Designing a minibinder against a lysozyme inhibitor

The target is a lysozyme inhibitor from Enterobacteriaceae: MKIFKVVLAILALFATGMKASYAYDLPKDVTLRCTDNETVFIHFGTDEPEGAVKDTVYLKLPDTETVNIPLRAARFVDNNKALRMDFVKIFDDHRAVVRKLLLEDGSYYKADNKTNKLMDCSVKNATY

The starting binder is: MSEEKLAELKARVKEHQEKNAPLLNSLPAGPKVKLSEETEEALKAYHKKYDEDYEEYKEIKKQ

In silico complex, binder last:
Amino acid sequence: MKIFKVVLAILALFATGMKASYAYDLPKDVTLRCTDNETVFIHFGTDEPEGAVKDTVYLKLPDTETVNIPLRAARFVDNNKALRMDFVKIFDDHRAVVRKLLLEDGSYYKADNKTNKLMDCSVKNATY
Amino acid sequence: MSEEKLAELKARVKEHQEKNAPLLNSLPAGPKVKLSEETEEALKAYHKKYDEDYEEYKEIKKQ
Repeated sequence: MKIFKVVLAILALFATGMKASYAYDLPKDVTLRCTDNETVFIHFGTDEPEGAVKDTVYLKLPDTETVNIPLRAARFVDNNKALRMDFVKIFDDHRAVVRKLLLEDGSYYKADNKTNKLMDCSVKNATY
Repeated sequence: MSEEKLAELKARVKEHQEKNAPLLNSLPAGPKVKLSEETEEALKAYHKKYDEDYEEYKEIKKQ
């Protein structure tokens, strides 16, 4: 019987006492091109995406926005094989820029802005 | 420097995210997502915690 299949207890143990295995594989910076032709830059830096304290992990949309879109949620899913990331920036006009990404097995996926279904993104550049 | 204090702060940030997961999950991806008054207030409160945590982070880094 595998102890880590107890979802809540395993997630709590991973959150409190386990180094994220993805910390060694994450780039400091990555540039993505997604199938909707959107270019996405992500700055991970040296900080873990889970529990990023401030705007130290952020996303940029160089073709459409001039501001950093900070990471506001990060969660390992699928038995820690995938990392979900929500980037959200609120503006004064009652709108937000929202991007949702998934990193699984070294591949990046982005939610489509209209359908919210995941699409493939290719890595155009990564700095380690 | 207290790596334990930094780890505790990051754990509280993770807990804050988990408590607010329904709010974040309900928010669609998009370039100009219109927010209801209720959703905007909830998101602003959620984001304010990050400002507070940043002030604590700076204090930890000074020690």

All structures and binding outcomes here are computed, and none has been tested by experiment.

What happens with Q17M and G30Y together? Binder Gln17 touches target Ala73 and hydrogen-bonds to the Ala74 backbone, while binder Gly30 bonds through its backbone to target Val98 and Arg99. Predicted binding is much weaker, and the binder cannot be placed reliably. Tyrosine may crowd the loop, though either mutation could be responsible.

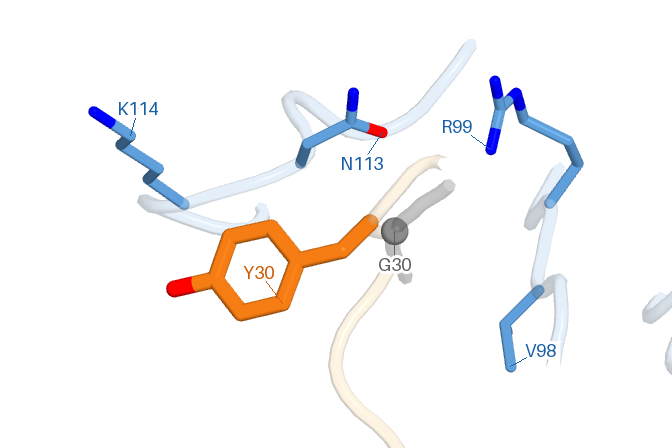
G30Y is shown near target Val98, Arg99 and Asn113, with the old side chain gray, the new one orange and target residues blue. These views use one predicted model apiece and draw its polar contacts as dashes; the discussion ignores those that don't recur across predictions.

How does E40Y fare, given that binder Glu40 lies against target His94 and hydrogen-bonds to it? Predicted binding is about the same. Tyrosine keeps the packing, and binder Glu37 picks up a hydrogen bond to His94, perhaps compensating. The starting binder remains the parent sequence.

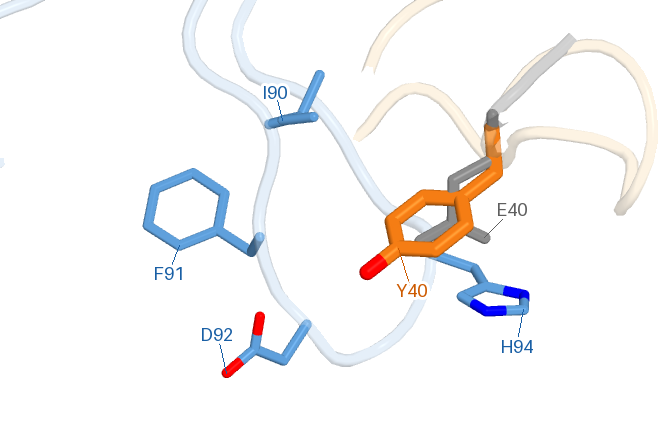
E40Y is shown with target Ile90, Phe91, Asp92 and His94.

What about K10A, P31G and Y50M? Binder Lys10 has no lasting contact, Pro31 rests on target Asn113, and Tyr50 on target Arg72. The trio is predicted to weaken binding. Met50 still meets Arg72, but the binder shifts and its loop loses packing at Leu27, Val33 and Leu35. Trading rigid proline for glycine may loosen that loop, although this design cannot single it out.

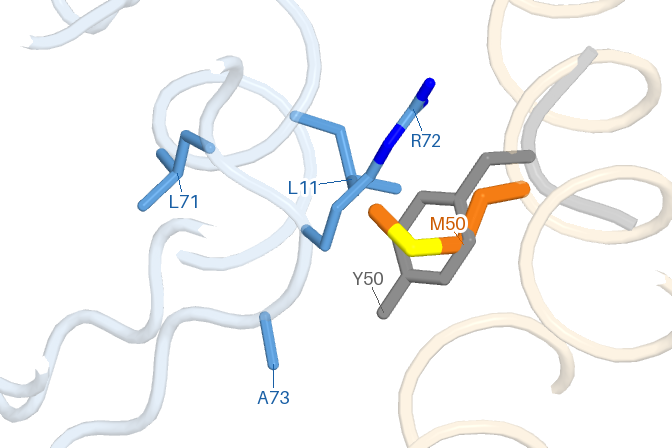
Y50M is shown near target Leu71, Arg72 and Ala73, with the old binder overlaid on the new pose.

Suppose Y50K alone replaces the binder ring that lies against target Arg72? Predicted binding is far weaker, with no dependable pose. In this parent sequence, exchanging a broad ring for a positive charge beside arginine may cost more than the remaining contacts can bear.

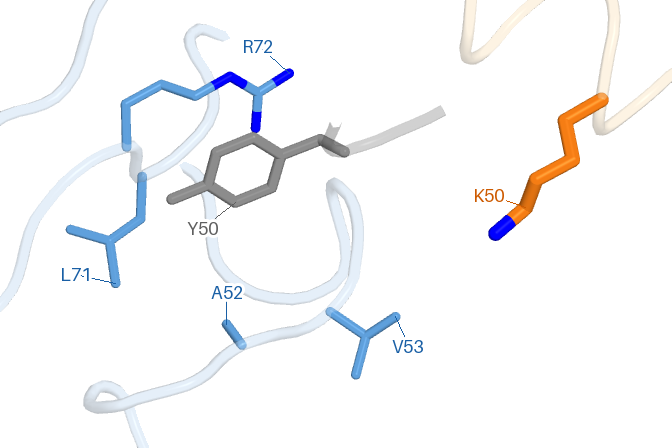
Y50K is shown near target Val53, Leu71 and Arg72, with the variant overlaid on the earlier pose.

What do Q17L and L35I do? Binder Gln17 bonds to the target's Ala74 backbone, and binder Leu35 nestles among target Ile90, His94, Arg95 and Ala96. Together they are predicted to weaken binding. The pose moves, Leu17 loses the hydrogen bond, and Ile35 keeps its backbone bond to His94 but packs only against Ala96. Isoleucine's earlier branching may fit less well, but either loss could matter.

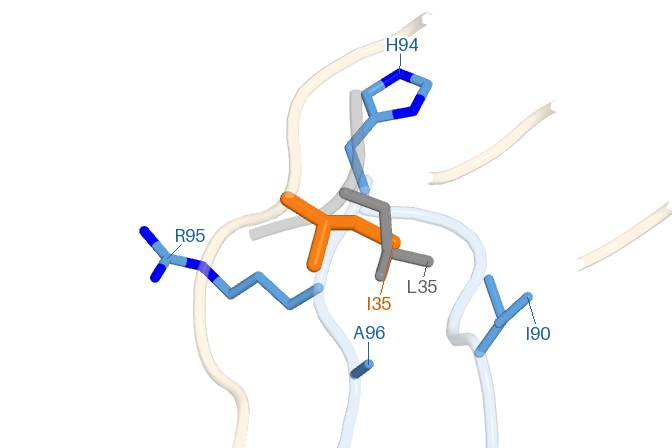
L35I is shown with target Ile90, His94, Arg95 and Ala96.

What if N25D, E40Y and Y50K come together? Binder Asn25 only grazes target Arg84 and Lys100, while Glu40 meets target His94 and Tyr50 meets target Arg72. Predicted binding is stronger, and this design becomes the parent sequence. Asp25 forms a salt bridge with target Arg75, despite the nearby negative Asp86, while Tyr40 and Lys50 pack against the same partners as before. The bridge is a plausible source of the gain, but N25D is never tested alone. The effect of Lys50 evidently depends on its company.

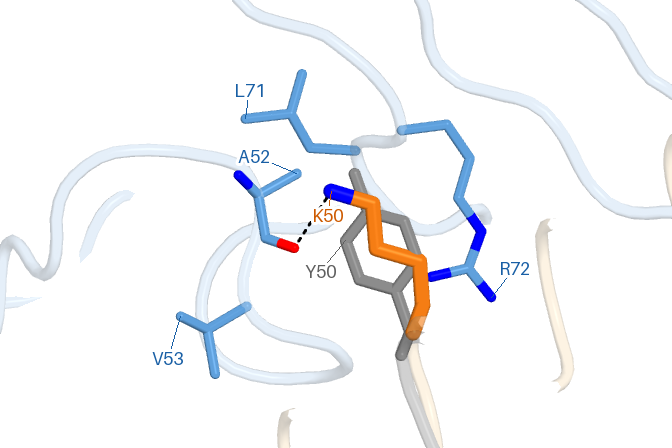
Y50K is shown with target Ala52, Val53, Leu71 and Arg72.

Where do K10A and L24F take us? Binder Lys10 brushes target Glu48, and binder Leu24 offers a backbone hydrogen bond to target Lys100. The pair is predicted to strengthen binding, and both mutations join the parent sequence. Phe24 keeps that bond and spreads its ring over target Arg72, Ala73, Asp86 and Val88. Ala10 hardly reaches the target, so the filled surface is the likelier explanation, though the mutations are not separated.

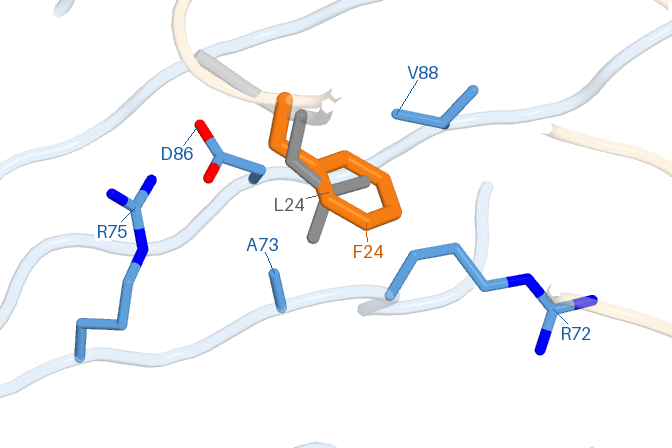
L24F is shown with target Arg72, Ala73, Asp86 and Val88, with the old binder overlaid on the new pose.

How does the loop respond to A29F, where binder Ala29 bonds through its backbone to target Asn116? Predicted binding is much weaker. The ring reaches target Val98, Lys100 and Ala111 through Asn113, but the Asn116 bond disappears, as does packing by binder Pro31 on target Asn113 and binder Val33 on target Val98. The added bulk seems to disturb the loop's fit.

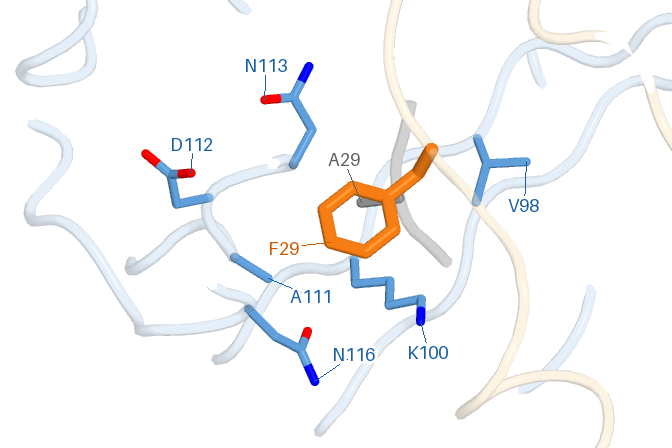
A29F is shown with target Val98, Lys100, Ala111, Asn113 and Asn116.

And H47N, at a binder histidine that hydrogen-bonds to target Arg72 and touches both it and Ile90? Predicted binding is stronger, so Asn47 enters the parent sequence. It gives up Ile90 but keeps both interactions with Arg72, and binder Lys50 now settles against that arginine. A compact amide may leave its neighbors more room while preserving the bond.

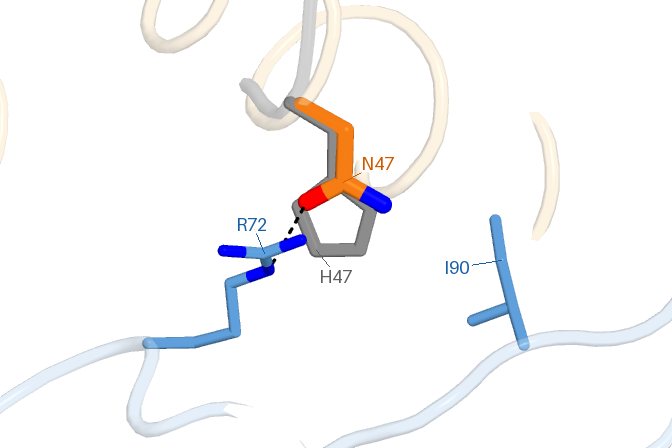
H47N is shown with target Arg72 and Ile90.

What follows from K14R and G30I? Binder Lys14 has no regular partner, whereas Gly30 makes backbone bonds to target Val98 and Arg99. This design is predicted to weaken binding greatly. Arg14 also finds no partner. Ile30 touches target Asn113 but loses the backbone bonds, and binder Ala29 loses its bond to target Asn116. Probably the loop needs glycine's small size or flexibility to lie close.

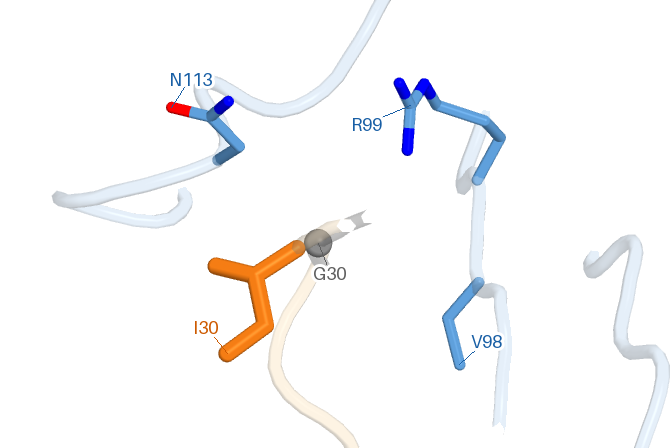
G30I is shown with target Val98, Arg99 and Asn113.

What does Q17W make of the site where binder glutamine touches target Ala73 and bonds to the Ala74 backbone? Predicted binding is weaker, so the parent sequence stays. Tryptophan leans on Ala74 without the hydrogen bond, and binder Asp51 loses its salt bridge to target Lys54. A slim polar side chain appears to suit this exposed backbone better.

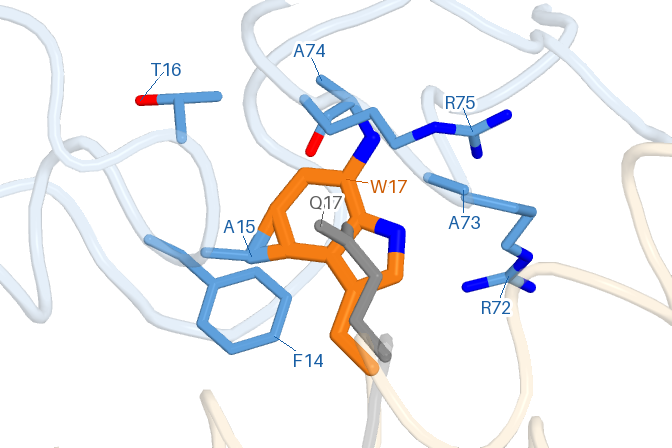
Q17W is shown with target Phe14, Ala73, Ala74 and Arg75.

Now take A29L and G30L, at binder positions whose backbones bond to target Asn116, Val98 and Arg99: what happens? Predicted binding is far weaker. Both leucines reach target Asn113, and Leu29 touches its surroundings too, but those backbone bonds vanish, along with bonds from binder Leu27 and Val33. Again, side-chain packing seems a poor exchange for backbone pairing.

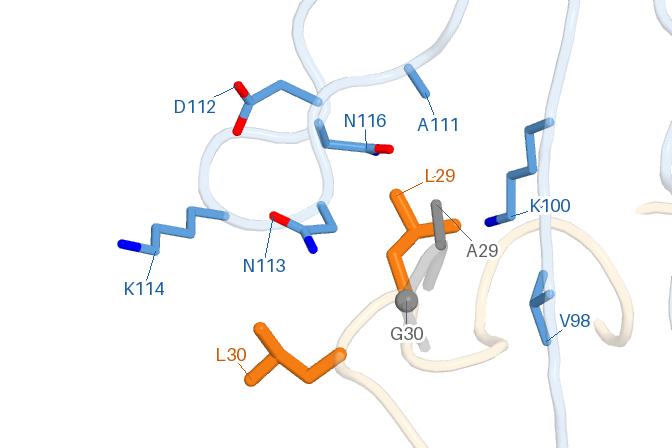
A29L and G30L are shown with target Val98, Lys100, Asn113 and Asn116.

How about Y46K, where binder tyrosine lies along target Arg72 and hydrogen-bonds to its backbone? The mutation is predicted to weaken binding sharply. Lysine makes no lasting contact, the binder shifts, and its Gln17 loses the bond to target Ala74. The ring probably serves as an anchor that a flexible, positive chain cannot replace.

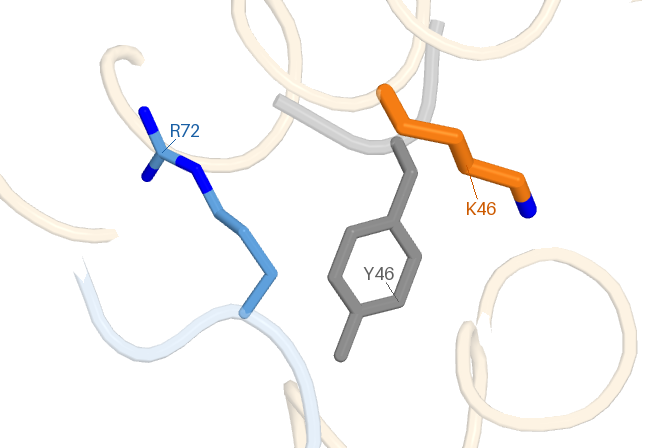
Y46K is shown with target Arg72.

What comes of F24K, A29G and D51W? Binder Phe24 covers the patch around target Val88, Ala29 bonds to target Asn116, and Asp51 pairs with target Lys54. Predicted binding is much weaker, and no trustworthy pose emerges. Losing the ring and the salt bridge could each hurt, but we cannot divide the blame.

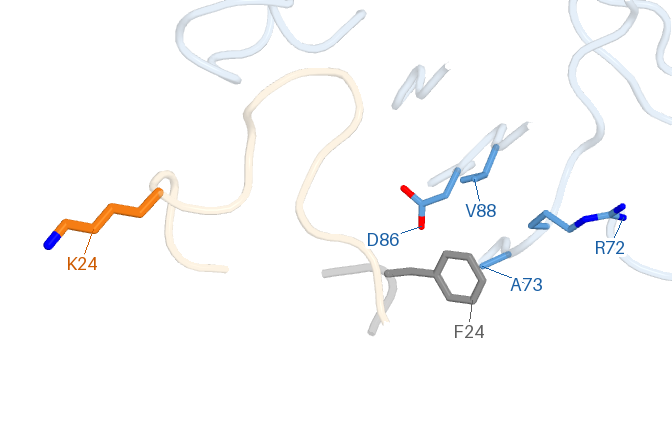
F24K is shown with target Arg72, Ala73, Asp86 and Val88, with the variant overlaid on the earlier pose.

What is the effect of Y54W, given that binder Tyr54 bonds to the target's Ala52 backbone and rests on Val53 and Lys54? Predicted binding is essentially unchanged, and the parent sequence keeps tyrosine. Tryptophan loses the bond but extends its packing to target Gly51, perhaps an even trade.

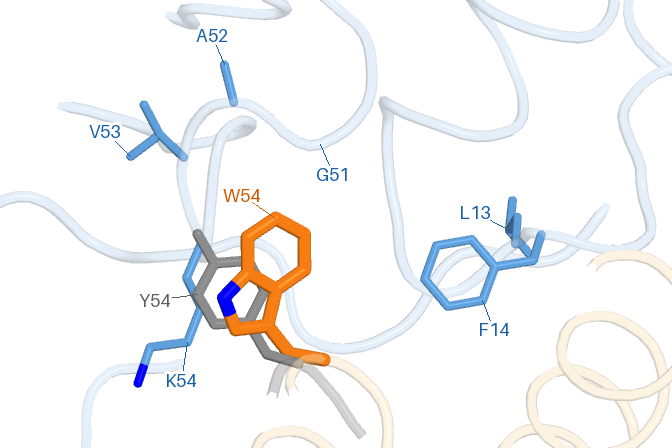
Y54W is shown with target Gly51, Ala52, Val53 and Lys54.

What if we combine L35S, Y40H and K44M? Binder Leu35 sits among target Ile90, His94, Arg95 and Ala96, with Tyr40 against His94 and Lys44 against Ile90. Predicted binding is far weaker, and the binder's placement is uncertain. Small, polar serine may leave leucine's site unfilled, although the other mutations could contribute.

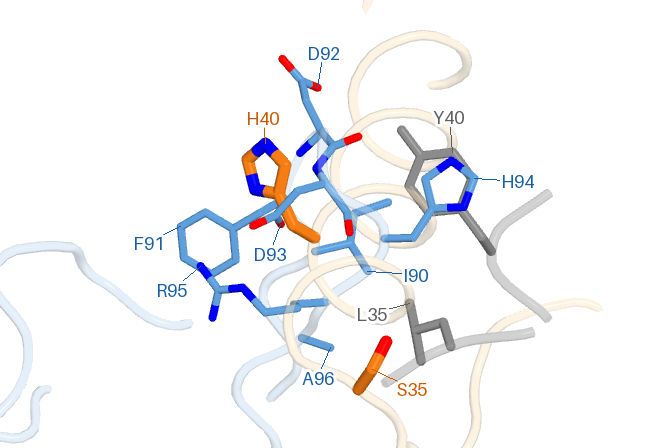
L35S and Y40H are shown near target Ile90, His94, Arg95 and Ala96, with the variant overlaid on the earlier pose.

How do Y46W and D51I fare, when binder Tyr46 holds target Arg72 and binder Asp51 pairs with target Lys54? They are predicted to weaken binding. Trp46 preserves both the packing and the bond to the arginine's backbone, but Ile51 scarcely reaches the lysine, and binder Gln17 loses its contacts. The missing salt bridge is one likely cost, though the larger ring may also play a part.

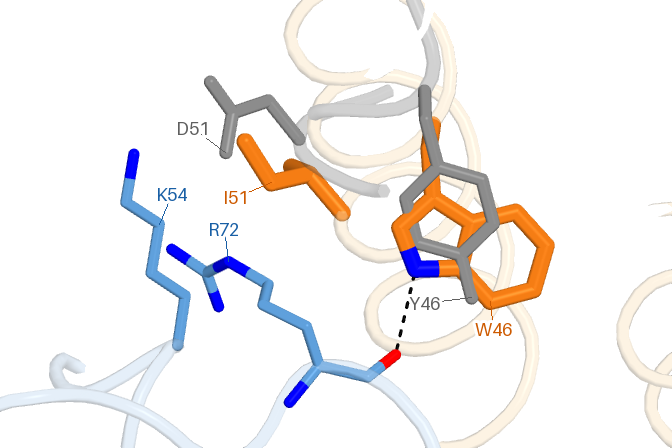
Y46W and D51I are shown with target Lys54 and Arg72.

What does N47T do, where binder asparagine both touches and hydrogen-bonds to target Arg72? Predicted binding is weaker. Threonine hardly meets the arginine, and binder Val33 loses its packing against target Ala96. Since histidine and asparagine both make the hydrogen bond, threonine is probably too short.

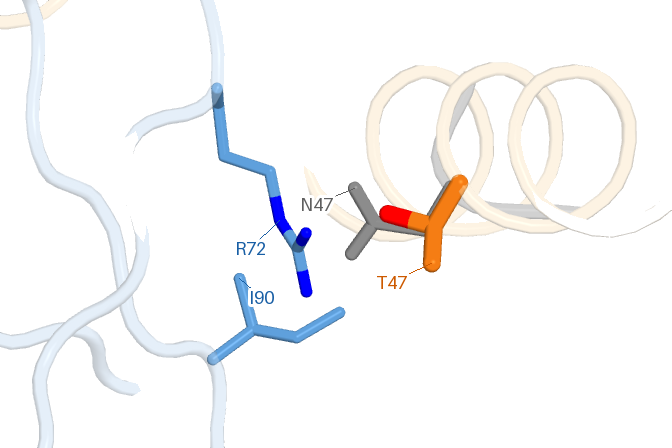
N47T is shown with target Arg72 and Ile90.

The best design overall carries K10A, L24F, N25D, E40Y, H47N and Y50K, and its predicted binding is far stronger than that of the starting binder: MSEEKLAELAARVKEHQEKNAPLFDSLPAGPKVKLSEETYEALKAYNKKKDEDYEEYKEIKKQ

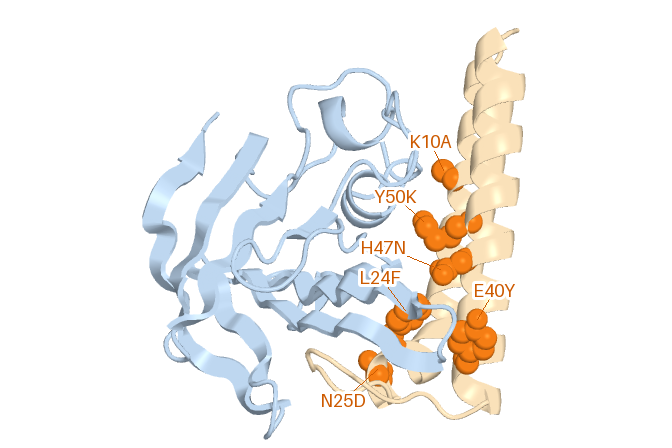
The final complex is shown with the target pale blue, the binder pale orange and the mutated side chains as orange spheres.

So what does this target want? Along the binder's first helix, the predictions favor Gln17 bonding to the target's Ala74 backbone, an aromatic ring at 24 over target Val88, and an acidic residue at 25, which in the final model bridges to target Arg75 and Arg84. The last two preferences rest on combined mutations.

In the loop, they favor small Ala29 and Gly30, followed by Pro31, so that the binder's backbone can pair with the target strand from His94 to Val98. Leu35 fills the site beside target Ile90.

Along the second helix, they favor Tyr46 and Asn47 gripping target Arg72, and Asp51 opposite target Lys54. Position 40 accepts glutamate or tyrosine, and position 54 tyrosine or tryptophan. The predictions argue against bulk at 29 and 30, lysine at 46, threonine at 47, and lysine at 50 without supporting mutations. They also discourage larger hydrophobic side chains that gain contact at the expense of the loop's backbone hydrogen bonds.